Mutating an antibody Fv against a Flavobacteriales four helix bundle protein

The target, a four helix bundle protein from Flavobacteriales (possibly one domain of it): MKTNIPNSLRYPPIYLKAMEILQLSRHAAYTFVDDLCGLQSDGKEHPGIYFTGDMVQQSVSLGPEILKAEGQTFSEDKRHYAHRVRRLTKLLVATCERIEHSPVQSKDFLQMLKKELKLFKKLQRTWLLTL

The starting Fv: VH: QVQLQESGPGLVKPSQTLSLTCTVSGGSISNFALTWSWIRQPPGKGLEWIGVIEPGGFTSYSPSLKSRVSISWDTSKNQFSLKLSSVTPADTAVYYCAREDILLPLIGPVYWGQGTMVTVSS VL: QSALTQPPSVSGTPGQSVTISCAGANNKGNSSNLVSWYQQLPGTAPKLMIYKASKRLSGIPDRFSGSKSGNTASLTISGLQAEDEADYYCASLNKKMQWVFGTGTKLTVL

The site was mostly helical. In the starting model, VH covered target residues Y15, M19, L22, Q23 and R26, along with Q57, V60 and P64. VL lay over H27, Y30, V33, D34 and C37, and reached E45 in a loop. Antibody residues are marked VH or VL here and numbered sequentially along each chain, not by an antibody scheme.

All structures and outcomes here came from computational prediction, and none from an assay. Each variant carried one mutation and was compared with the working design, meaning the best one up to that point.

1. VH F58I replaced a CDR-H2 phenylalanine that lay against target M19 and Q23. Relative to the starting design, the predicted outcome was a large loss. The variant could not be placed on the target with confidence, so there were no new contacts to read. Isoleucine is still hydrophobic, but it is shorter and branches close to the backbone, and it probably could not cover the surface that the flat ring had. The phenylalanine stayed.

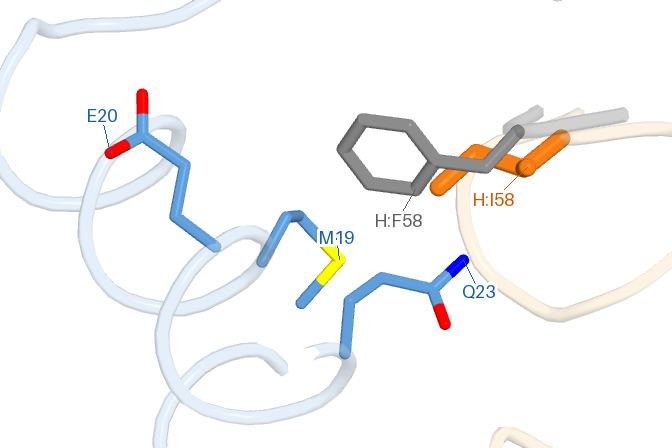
VH F58I near target M19, E20 and Q23, with the old side chain in gray, the new one in orange and target residues in blue. The close-ups each come from a single predicted structure, whose polar contacts are dashed; the text goes by what most predictions agree on, which may be fewer bonds.

2. VL K55D reversed the charge of a CDR-L2 lysine that formed a salt bridge with target E45. In the prediction, this appeared to compromise binding, and the mutation was dropped. No reliable pose emerged. The simplest reading is that aspartate both removed the ion pair and brought a negative charge near the glutamate, though this variant could not separate the two effects.

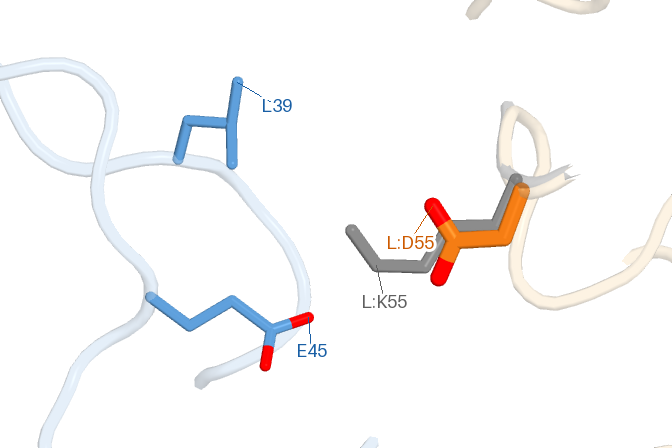
VL K55D, overlaid on the earlier design's pose, with target L39 and E45.

3. VL M97E put a carboxylate in CDR-L3, where methionine had rested against target R26, H27 and Y30. Predicted affinity stood far below that of the working design, which kept its methionine. The model found no convincing placement for the variant. A nearby arginine might seem to invite an acid, but the methionine had been making packing contacts, and glutamate would probably have had to shed water to occupy the same space. Target R26 also already had an acidic partner in VH E54.

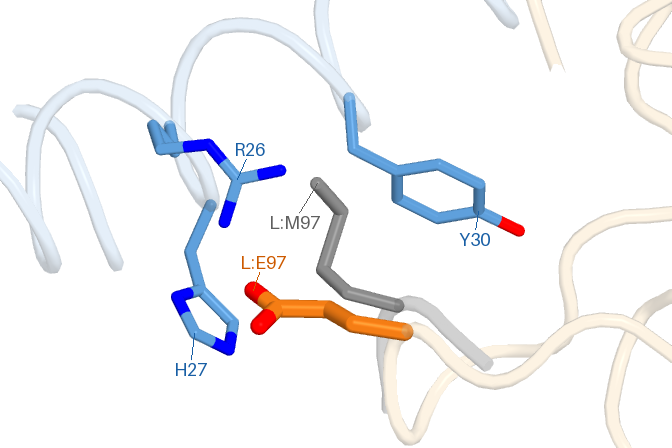
VL M97E, overlaid on the earlier design's pose, with target R26, H27 and Y30.

4. VL S32P changed a CDR-L1 serine that only grazed target Y30 and D34. In this variant, modelled recognition of the target improved, and it became the working design. The proline itself made no consistent contact. Its neighbor VL S31, however, gained a hydrogen bond to target D34, while VL K95 lost its packing against Y30. Proline restricts the backbone, so the benefit may have been indirect, coming from a loop shape that presented the adjacent residue better.

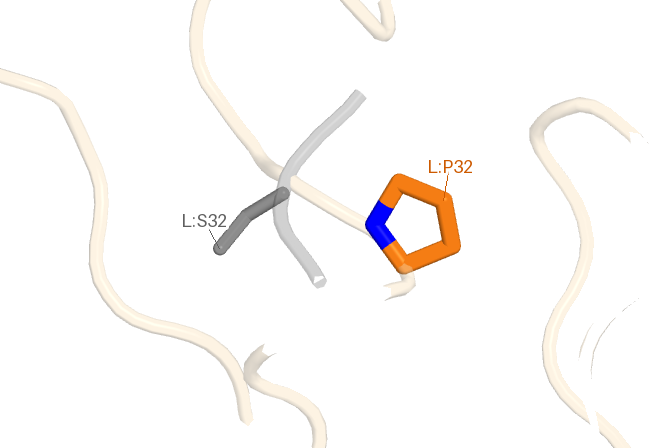
VL S32P, with the old binder overlaid on the new pose and no target residue close enough to be drawn.

5. VH F32H altered a CDR-H1 phenylalanine that sat among target Y15, M19, G63, P64 and L67. With histidine there, computed binding was better, and the mutation was carried forward. The new ring kept the packing against M19 and P64 and formed a hydrogen bond to Y15, although the contacts with G63 and L67 were gone. This largely nonpolar patch includes a tyrosine with a polar hydroxyl, and a flat ring able to hydrogen bond probably suited that mixture better than a purely hydrophobic one.

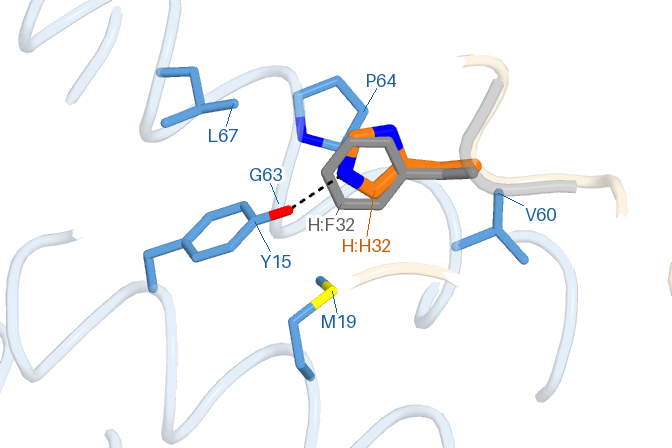
VH F32H among target Y15, M19, V60, G63, P64 and L67.

6. VH P55A removed a CDR-H2 proline ring that leaned on target L22. The change was predicted to be roughly neutral for binding, so the working design kept its proline. Alanine no longer engaged L22 and only brushed M19. Apparently neither that contact nor the proline's hold on the backbone contributed much, at least when another small nonpolar residue took its place.

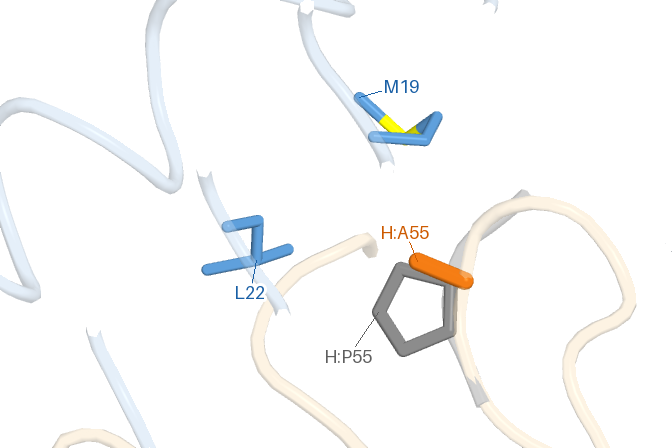
VH P55A beside target M19 and L22.

7. VH S60N changed a CDR-H2 serine that had no persistent contact with the target. Against the working design, the computed result was a wash, and the mutation was not kept. Asparagine found no lasting partner either. This was about what one would expect from exchanging small polar residues at a position that did little at the interface.

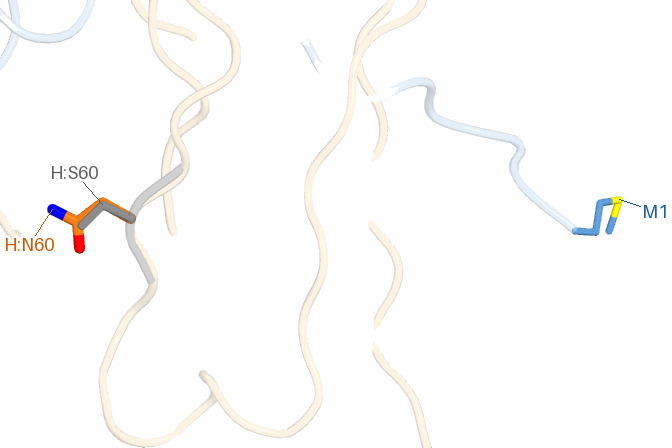
VH S60N, shown with target M1.

8. VH F58S put a small polar side chain in place of the ring that contacted target M19 and Q23. The prediction was that binding suffered badly, and the variant was set aside. Its position on the target was too uncertain to interpret. Serine would have left most of the ring's space empty. Taken with the isoleucine result, this suggested that the position needed the size or flat shape of phenylalanine, and that hydrophobicity alone was insufficient.

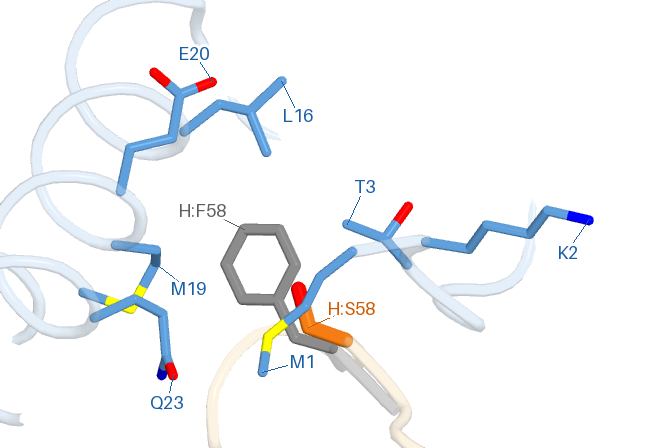
VH F58S, overlaid on the earlier design's pose, with nearby target residues including L16, M19, E20 and Q23.

9. VH H32V replaced the histidine that hydrogen bonded to target Y15 and lay against M19 and P64. Modelled affinity fell far below that of the working design, and histidine was retained. Valine touched V60 and P64, but lost both Y15 and M19. Across the interface, VL N33 also lost a hydrogen bond to target D34. Since phenylalanine had been workable here without bonding to Y15, the missing bond was unlikely to be the whole explanation. Valine was probably also too short to span the patch as either ring had.

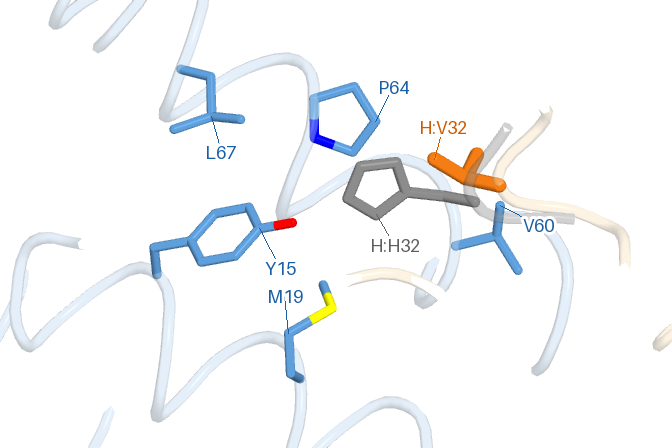
VH H32V among target Y15, M19, V60, P64 and L67.

10. VL L93E introduced an acid in CDR-L3, at a leucine whose side chain lay against target Y30 and whose backbone hydrogen bonded to it. Predicted recognition was much poorer than in the working design, so the leucine stayed. No trustworthy complex was obtained. Glutamate could in principle have preserved a backbone bond, which points to the side chain as the likely problem. As at VL 97, a charge seemed a poor replacement for a nonpolar group beside the tyrosine ring.

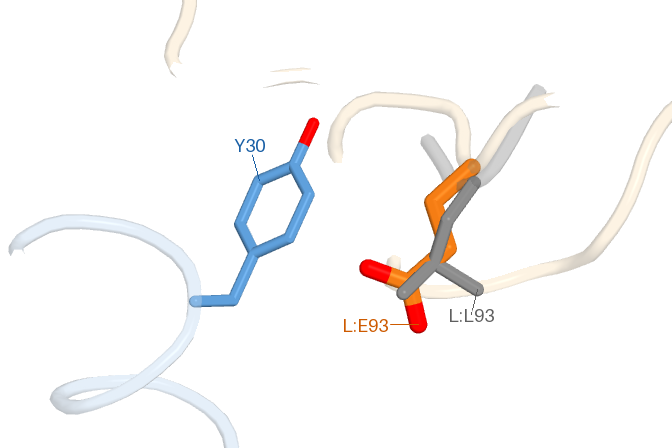
VL L93E, overlaid on the earlier design's pose, with target Y30.

11. VL M97L exchanged one nonpolar residue for another at the position contacting target R26, H27 and Y30. Under this mutation, predicted binding was better, and the variant became the working design. Leucine touched the same residues as methionine, so the contacts alone did not explain the gain. It may have fitted more snugly, or given up less flexibility on binding. Together with the glutamate result, this argued for a hydrophobic side chain here despite the polar groups around it.

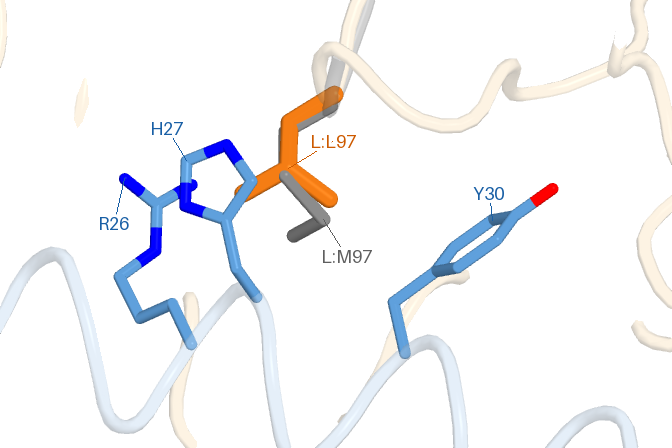
VL M97L against target R26, H27 and Y30.

12. VH I102Y enlarged a CDR-H3 isoleucine that by then nestled against target L22, R26 and V60. The change hurt computed binding and was not carried forward. Tyrosine kept L22 and R26 but lost V60, and its hydroxyl gained no hydrogen bond in return. The compact, branched isoleucine probably bridged these residues in a way that a long, flat ring could not.

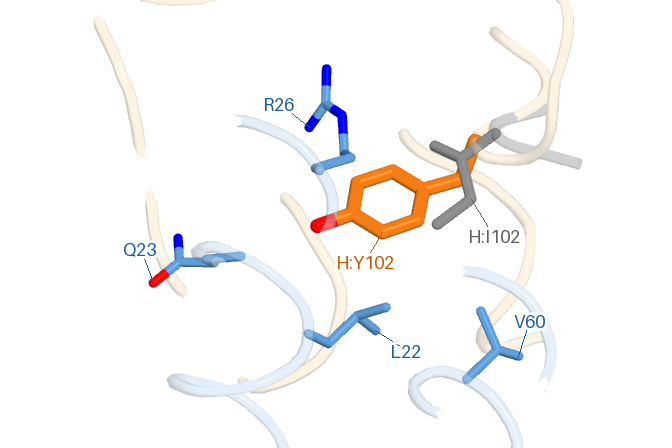
VH I102Y among target L22, Q23, R26 and V60.

13. VL L34Y placed a tyrosine in CDR-L1, where leucine had been touching target Y30 and D34. The modelled outcome was a loss relative to the working design, which kept its leucine. Tyrosine contacted V33, D34 and C37 and hydrogen bonded to the backbone of D34, but it no longer touched Y30. VL S31 lost its hydrogen bond to D34, and the packing of VL K95 against Y30, which had reappeared by this stage, went too. The larger residue thus looked well connected on its own, but probably disturbed its neighbors and loosened the hold on Y30.

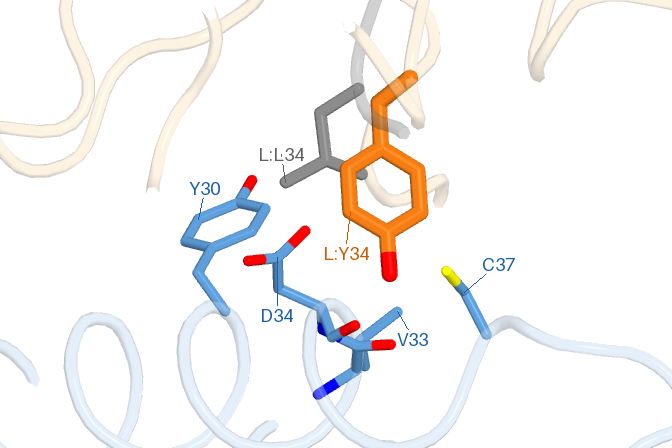
VL L34Y with target Y30, V33, D34 and C37.

14. VL S31F replaced the CDR-L1 serine that hydrogen bonded to target D34 with an aromatic residue. In the model, this appeared to boost binding, and it was adopted into the working design. The ring settled against Y30, T31 and D34, and the interface adjusted around it. VH L104 picked up target T52, VH I107 picked up Y30, and VL P32 came against D34. In exchange, VH L106 lost V33, VL N33 lost a hydrogen bond to D34, and VL L93 lost its backbone bond to Y30. The added packing plausibly outweighed the lost bonds, although the gain could not be assigned to any one contact.

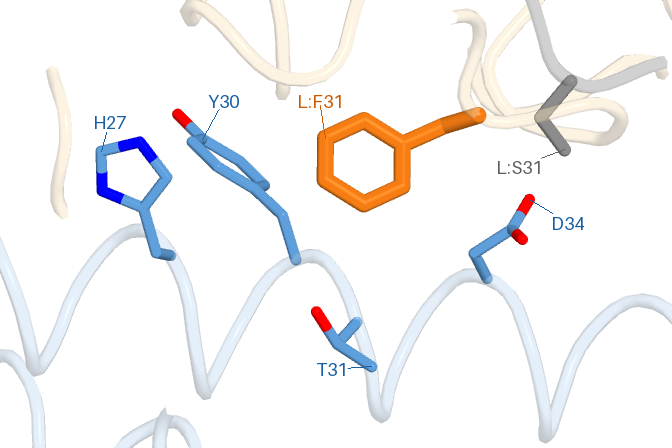
VL S31F with target H27, Y30, T31 and D34.

15. VH E54L removed a CDR-H2 carboxylate that hydrogen bonded to target Q23 and formed a salt bridge with R26. Predicted affinity stood far below that of the working design, and the glutamate was kept. The variant had no well-defined pose. Leucine is similar in size but can make neither interaction, so it probably left both target side chains without their polar partner.

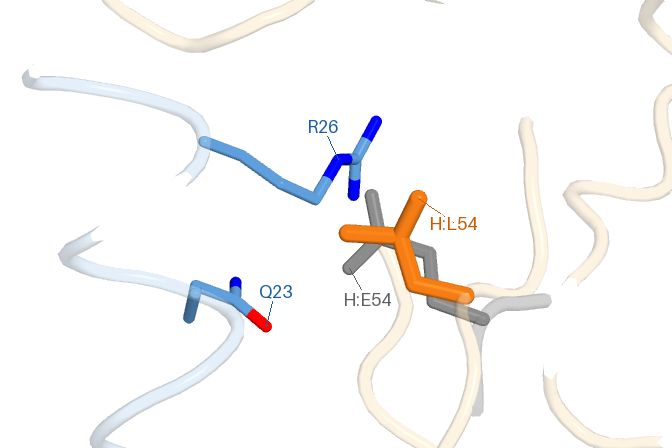
VH E54L, overlaid on the earlier design's pose, with target Q23 and R26.

The best design overall was the one reached in variant 14, which combined VH F32H with VL S31F, S32P and M97L. Its interface was modelled with confidence, and its predicted binding was far better than that of the starting Fv.

The final sequences: VH: QVQLQESGPGLVKPSQTLSLTCTVSGGSISNHALTWSWIRQPPGKGLEWIGVIEPGGFTSYSPSLKSRVSISWDTSKNQFSLKLSSVTPADTAVYYCAREDILLPLIGPVYWGQGTMVTVSS VL: QSALTQPPSVSGTPGQSVTISCAGANNKGNFPNLVSWYQQLPGTAPKLMIYKASKRLSGIPDRFSGSKSGNTASLTISGLQAEDEADYYCASLNKKLQWVFGTGTKLTVL

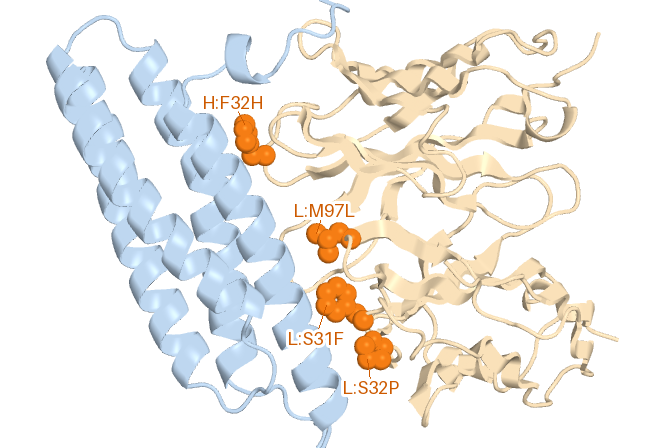
The whole final complex, with the target in pale blue, the binder in pale orange and the side chains that differ from the start as orange spheres.

For this target, the predictions favored nonpolar packing along the helices, supported by specific polar partners. Around target Y30, they favored leucines at VL 34, 93 and 97 and a phenylalanine at VL 31, next to a proline at VL 32 that may have shaped the loop. Around target M19, they favored rings: phenylalanine at VH 58, and at VH 32 a histidine that could hydrogen bond to Y15. A compact isoleucine at VH 102 suited target L22, R26 and V60. The charges worth preserving were an acid at VH 54, facing Q23 and R26, and a base at VL 55, facing E45. VH 55 and 60 tolerated the modest changes tried.

The predictions argued against acids at VL 93 and 97, smaller nonaromatic side chains at VH 32 and 58, tyrosine at VH 102 or VL 34, and breaking either salt bridge. They favored extra bulk at VL 31, where it added to the packing around target Y30, but not where it came at the cost of an existing contact with Y30 or V60.